Scientist: The target is tRNA threonylcarbamoyladenosine biosynthesis protein TsaE from a Bacteroidota bacterium, possibly just one domain of it.

Target: MVFKVVDLEQSFPLMMDYLLSQDQQKNIYLLKGDLGSGKTTFVKEFVQYLGGEGVHVDSPTFSIVNTYDFTGKIIHHFDLYRLESLEEIEDIGFMEYIDSGNTCFIEWPEKIAEFLPIERVVHIGITVSLNECREYSFS

Starting minibinder: SVLLRVYVITDGIEFTIEIGEDAVRIFVDDELIDEINYADYEDPVINVVLKHDGNEPTLPVRKPQ

A model of the two together, with the target as the first chain:
Amino acid sequence: MVFKVVDLEQSFPLMMDYLLSQDQQKNIYLLKGDLGSGKTTFVKEFVQYLGGEGVHVDSPTFSIVNTYDFTGKIIHHFDLYRLESLEEIEDIGFMEYIDSGNTCFIEWPEKIAEFLPIERVVHIGITVSLNECREYSFS
Amino acid sequence: SVLLRVYVITDGIEFTIEIGEDAVRIFVDDELIDEINYADYEDPVINVVLKHDGNEPTLPVRKPQ
């Protein structure tokens, strides 16, 4: 399903309700999009929607993984851009985070996407088009 | 009046979803194909069916307050 949105702030609740209405097993979110497309902003909006208004959400480009713990929820937020191989990804204990069963957001997931449990995965594509529209694909 | 307009593409069909004060209206190619009046539902969330060619994906729509 693709959402084409102009009013991003008013459209996020609709997209969040759509995501949260999916199969309860769906809790690994693979974020694809160019730099500046809004991947980290999407994670921030999701955290805020779940009651995490006071949670600081930043890009984990340098930390590789940030964990948000709020209102009885745990979310692991990855940026795999700087990791060049499956071995480097395994060395950070990536599969331990996946196997925890907690919600995961993964920016730049291309190298590991095919190895994840398909029943838990949602692919999220973010593109910015002309006229400042954003397109969100969920599959 | 329309509070929010979103375009949703599923199965190659583009739906225009207009969320108004009293109803959700759904268009394909500028033709109204469905209208869901909030007064007909008690639940604050309406599961809107995007019906085309036997596939019926749903979109949860929260009634405006």

Colleague: Every structure and binding outcome here is computed rather than measured.

Scientist: Is predicted binding lower or higher after the binder swaps V8L, I19L, V61I and R62K?

Colleague: Lower, so the start remains our reference. L8 still rests on the target's M1 and F3, and K62 keeps the salt bridge to its D17, adding a hydrogen bond to its Y49. But L19 loses I19's contact with target L14, which may cost hydrophobic burial.

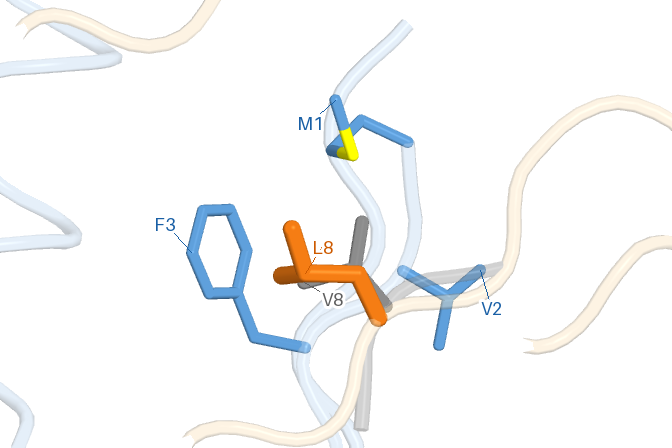
V8L beside target M1, V2 and F3, with the old side chain gray, the new one orange and target residues blue. In every panel, a dashed line is a polar contact in that particular model; the text follows the consensus of the predictions, so the two can differ.

Scientist: After L4F, Y7E, E14Q and P57H, does the binder bind more or less avidly?

Colleague: More avidly, the prediction suggests, and this becomes the reference. F4 offers target Q10 a broader face, while H57 and T10 settle against target M1. E7 keeps the backbone hydrogen bond to target K4. The extra packing may outweigh losing E14's salt bridge to that lysine.

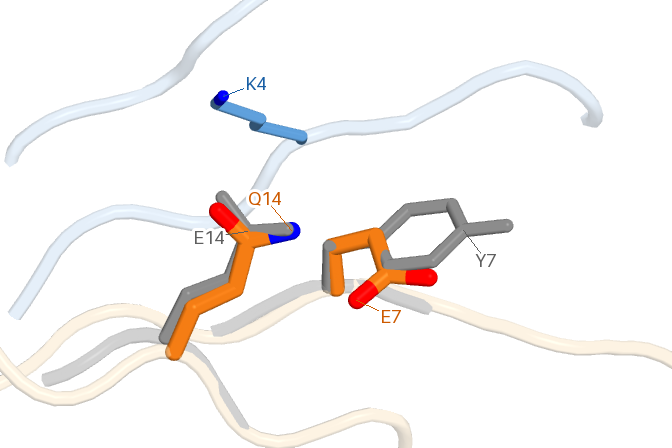
Y7E and E14Q with target K4.

Scientist: Sort E7A, Q14E, H57A and T58I into stronger binder, weaker binder or no change.

Colleague: Stronger, as modelled, so all four swaps enter the reference. E14 regains its salt bridge to target K4, a plausible contributor, and even little A7 both packs and backbone-bonds with that lysine. A57 and I58 only graze the target, and V6 leaves target L14.

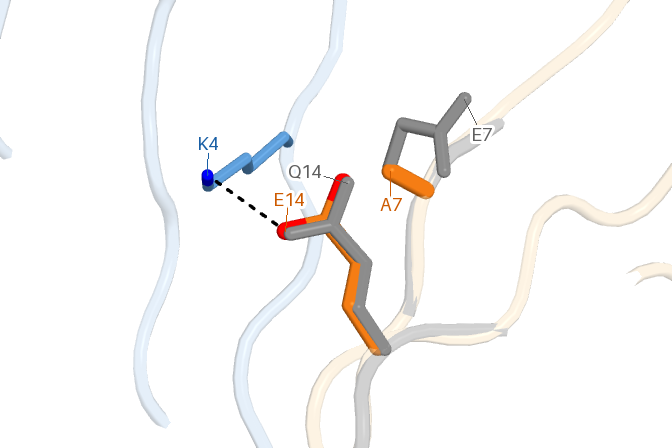
E7A and Q14E with target K4.

Scientist: Can L3I, F4E, A7Y and V8P be regarded as beneficial?

Colleague: No, they are predicted to be detrimental. The binder docks differently, and all four positions, on its first strand, lose steady target contact. Proline lacks a backbone NH and may distort the strand that pairs with the target.

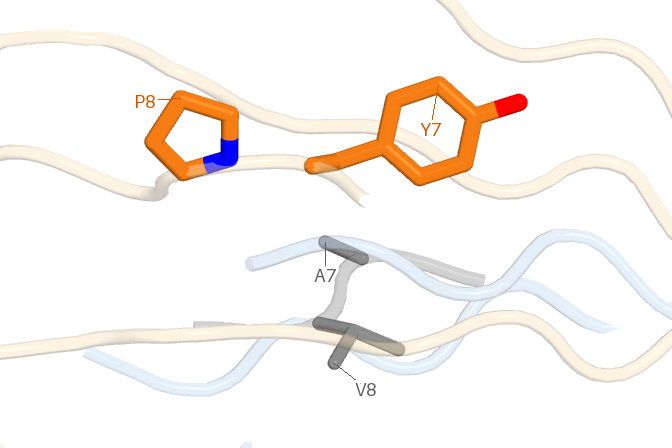
A7Y and V8P, with the old binder laid onto the new pose and no target residue close enough to draw.

Scientist: Suppose we introduce A7G, E14R, L50I and I58T. What happens?

Colleague: Predicted binding weakens sharply. R14 puts positive charge beside target K4, probably trading attraction for repulsion. G7 keeps the backbone bond but has no side chain to pack, while I50 and T58 give up glancing contacts.

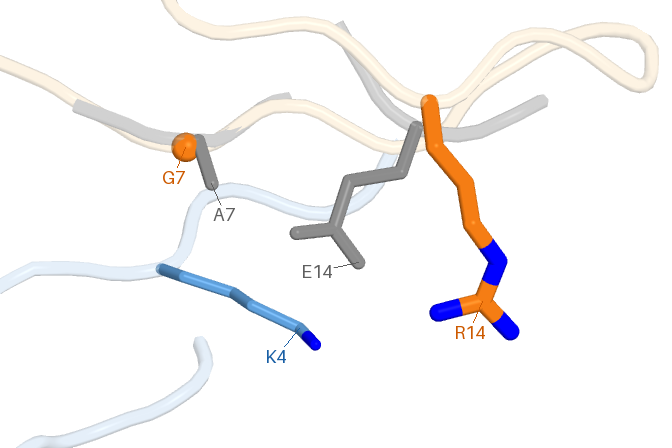
A7G and E14R with target K4.

Scientist: Is binding lower or higher with A7Q, V8T, I58F and L59F?

Colleague: Far lower in the prediction, with no reliable placement. In the reference, V8 meets target M1 and F3, and L59 nestles against target F3, L14 and Y18. Threonine may be too polar for this greasy patch, or phenylalanine too bulky.

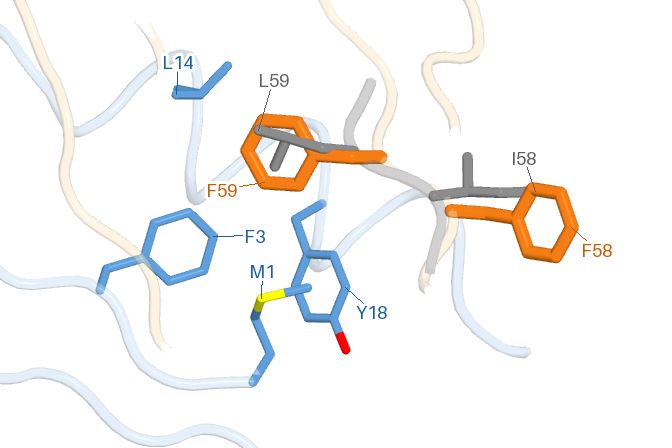
L59F and I58F with target M1, F3, L14 and Y18.

Scientist: Does it bind more or less avidly after I9V, E14Q, L50R and R62A?

Colleague: Much less avidly, by prediction, and its position is uncertain. The swaps remove the charges that pair with target K4 and D17, and shorten I9, which lies on target V2 and K4. Q14 appeared in an improved design, so it seems an incomplete explanation.

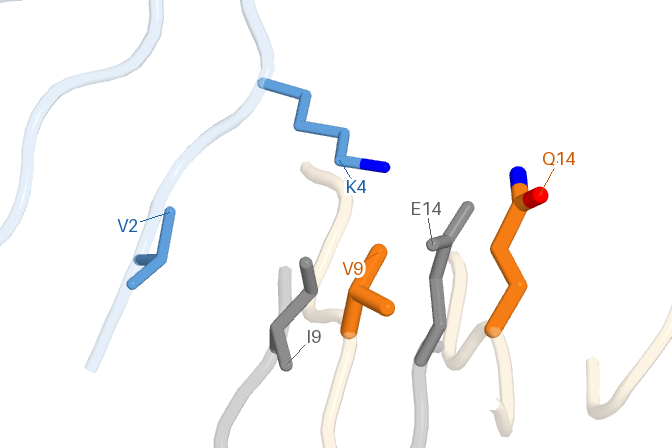
I9V and E14Q with target V2 and K4, the variant laid onto the reference pose.

Scientist: Stronger, weaker or unchanged with F4R, V6N, A7P and E14D?

Colleague: Much weaker, as computed, without a trustworthy pose. Proline cannot donate a backbone hydrogen bond, which may disrupt position 7's pairing with target K4. N6 also replaces the valine against target F3 with a polar group, and D14 has less reach.

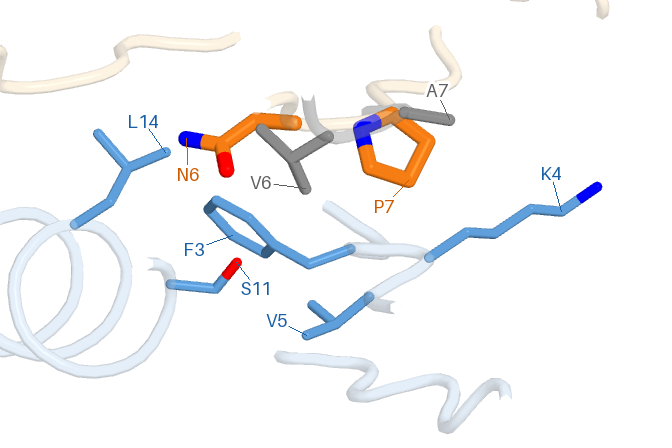
V6N and A7P with target F3, K4, V5, S11 and L14, the variant laid onto the reference pose.

Scientist: Are F4L, V6Q, L59Y and P60Q beneficial?

Colleague: No, they are predicted to be very detrimental, leaving the docking unresolved. V6 and L59 normally cover target F3, and P60 lies against target D17 and Y18. Larger, more polar replacements may fit that surface poorly.

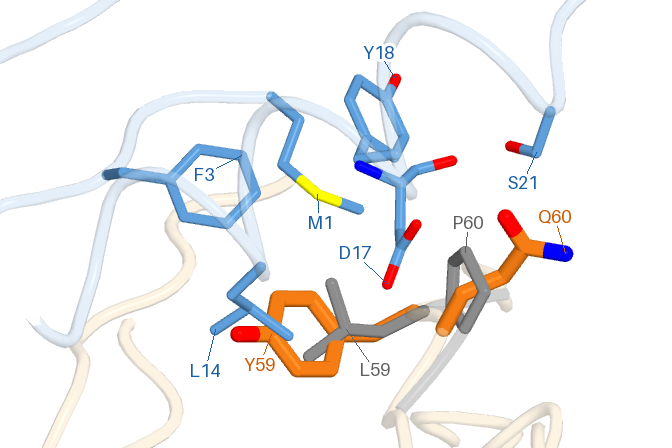
P60Q and L59Y with target M1, F3, L14, D17, Y18 and S21, the variant laid onto the reference pose.

Scientist: What would A7G, L59F, P60W and R62Y do?

Colleague: Modelled binding falls steeply, and no dependable complex emerges. Large rings at 59 and 60 could crowd the target helix bearing L14 and Y18, while Y62 cannot make arginine's salt bridge to target D17.

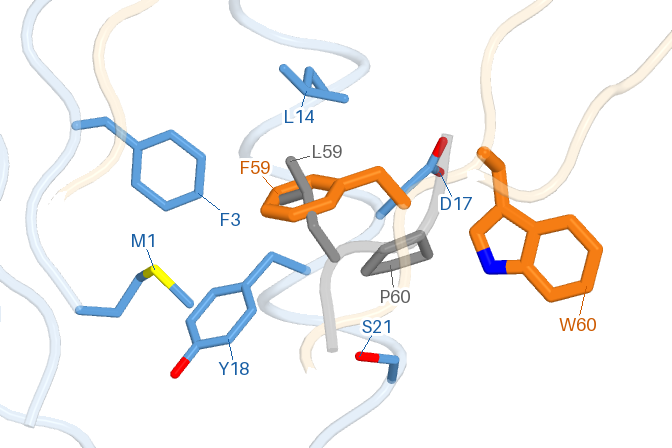
L59F and P60W with target M1, F3, L14, D17, Y18 and S21.

Scientist: Lower or higher after F4E, A7Y, A23G and V48I?

Colleague: Predicted binding is far lower, though the contacts don't explain it well. Y7 keeps its hold on target K4, and E4 meets target Q10 and hydrogen-bonds to the backbone of S11. V6 shifts from target F3 to L14. Positions 23 and 48 make no lasting target contact but might affect the fold.

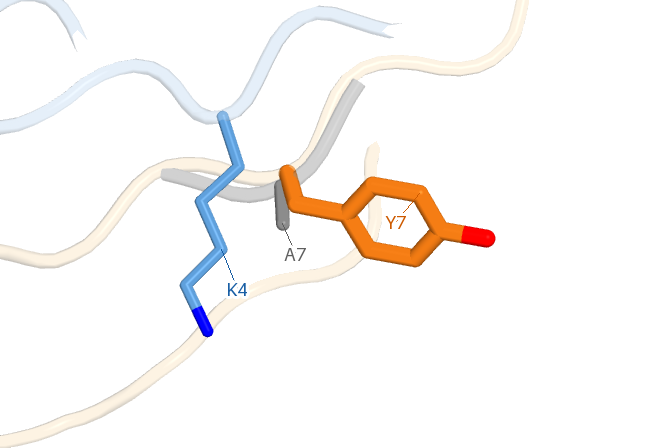
A7Y with target K4.

Scientist: More or less avid with F4L, A57E, I58N and V61L?

Colleague: Far less avid, the prediction says. L4 still meets target Q10 and E57 presses on target M1, but V6 leaves target F3, and positions 58 and 61 lose light contacts with target M1 and L14. Thinner hydrophobic coverage may contribute.

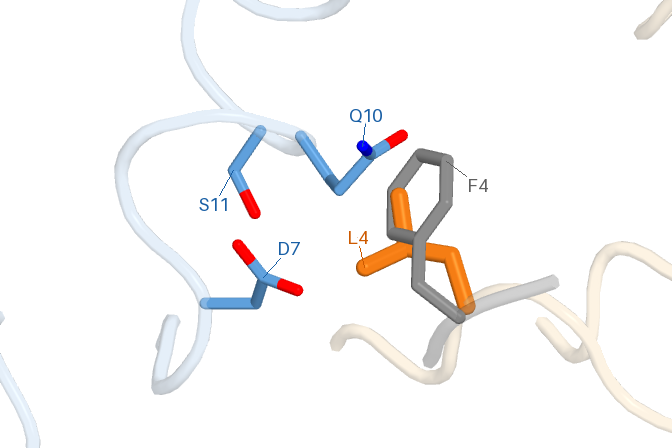
F4L with target D7, Q10 and S11.

Scientist: How would you sort I9P, E14R, P60Q and R62Q?

Colleague: As a much weaker binder in the prediction, with no convincing pose. P9 threatens the backbone bond to target V2, R14 would bring like charge toward target K4, and Q62 cannot form a salt bridge with target D17. Any could matter.

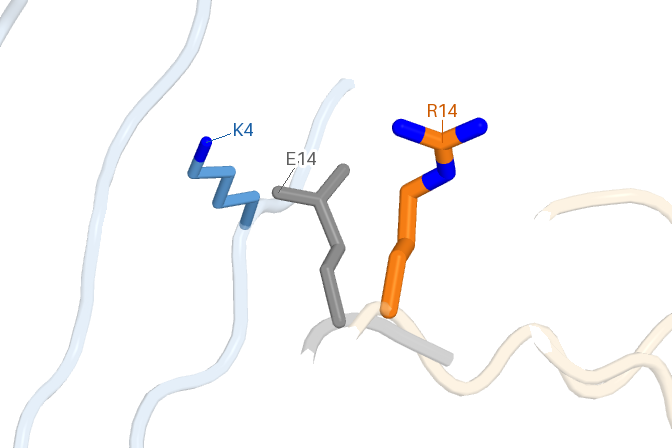
E14R with target K4, the variant laid onto the reference pose.

Scientist: Do F4L, E14Y, L59A and R62K help engagement?

Colleague: No, they are predicted to hurt badly, and placement is unreliable. A59 would probably leave a hollow over target F3, L14 and Y18, and Y14 lacks the charge for target K4. K62 kept its salt bridge earlier, making it a lesser suspect.

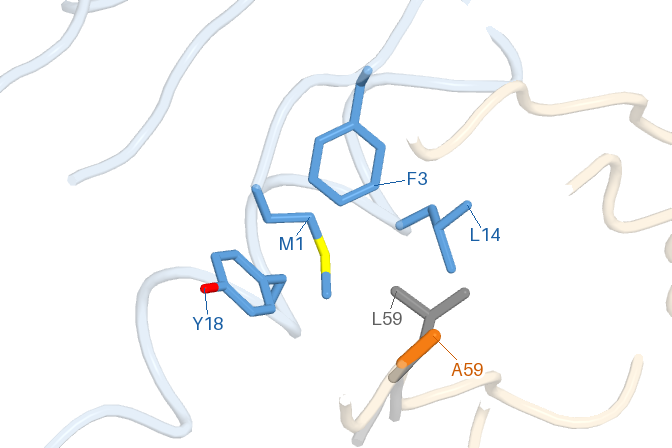
L59A with target M1, F3, L14 and Y18, the variant laid onto the reference pose.

Scientist: Suppose we make F4L, V8I, T10A and I46V.

Colleague: Binding is expected to weaken. L4 and I8 keep their partners, and V46 stays off the interface. A10 loses a light touch on target M1 and V6 loses target F3, though I19 gains target L14. The contacts single out no cause.

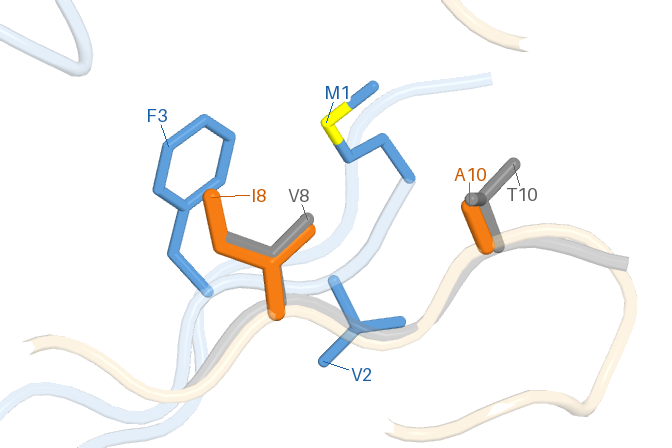
V8I and T10A with target M1, V2 and F3.

Scientist: Is binding lower or higher after L3I, V8A, I9M and E14M?

Colleague: Much lower, as modelled. A8 reaches target F3 but no longer M1. M14 touches target K4 without a salt bridge, and positions 7 and 9 stop packing on that lysine. The backbone bond to target V2 survives, suggesting that strand pairing needs side-chain support.

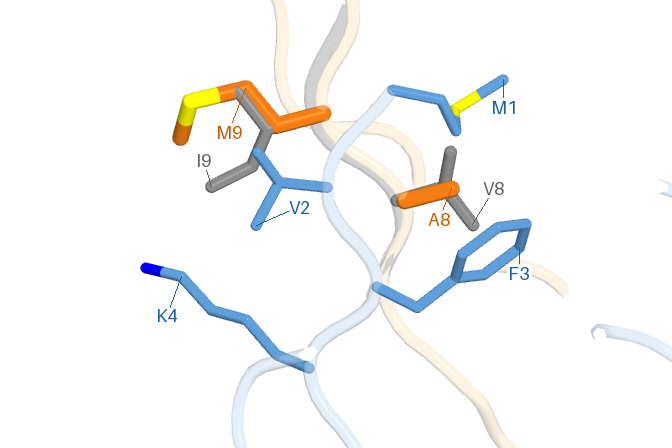
I9M and V8A with target M1, V2, F3 and K4.

Scientist: More or less avid after V8L, I9A, T10M and A57F?

Colleague: Less avid, by prediction. A9 keeps its backbone bond but loses the packing on target V2 and K4. L8 retains its contacts and F57 merely brushes target M1. M10 packs there, apparently without compensating.

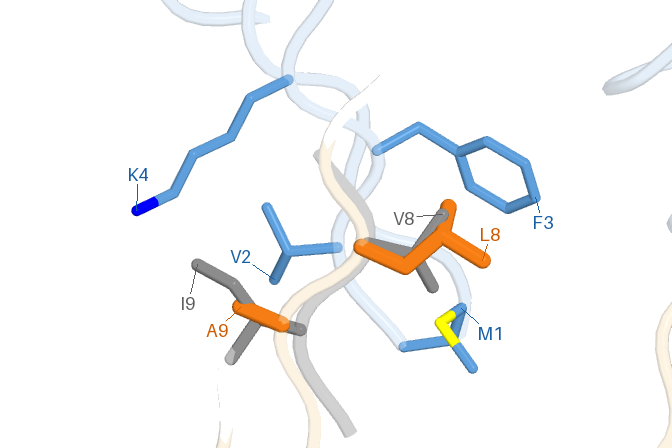
V8L and I9A with target M1, V2, F3 and K4.

Scientist: Which design is best overall?

Colleague: The reference from the third design, carrying L4F, Y7A, P57A and T58I relative to the start. It is predicted to bind far better than the start, with a confidently modelled interface.

Its sequence: SVLFRVAVITDGIEFTIEIGEDAVRIFVDDELIDEINYADYEDPVINVVLKHDGNEAILPVRKPQ

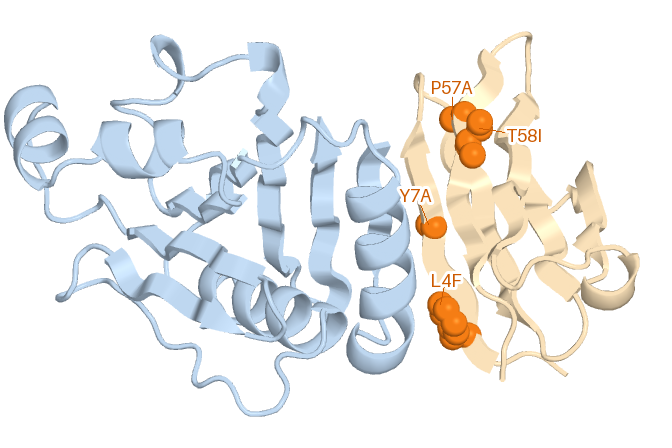
The whole final complex, with the target pale blue, the binder pale orange and side chains that differ from the start as orange spheres.

Scientist: So what does this target want from a binder?

Colleague: The swaps came in groups, so individual preferences are inferences. The predictions favor a strand whose positions 7 and 9 bond to the backbone of target K4 and V2. Alanine suffices at 7, while isoleucine at 9 adds packing.

They also favor compact hydrophobic side chains: V6 and V8 over target F3, L59 against target F3, L14 and Y18, and P60 beside that tyrosine. Around these, binder F4 covers target Q10, acidic E14 pairs with target K4, and basic R62 pairs with target D17.

They disfavor proline in the pairing strand, glycine at 7, positive charge at 14, polar residues at 6 and 8, and either shrinking L59 or putting bulky aromatics at 59 and 60.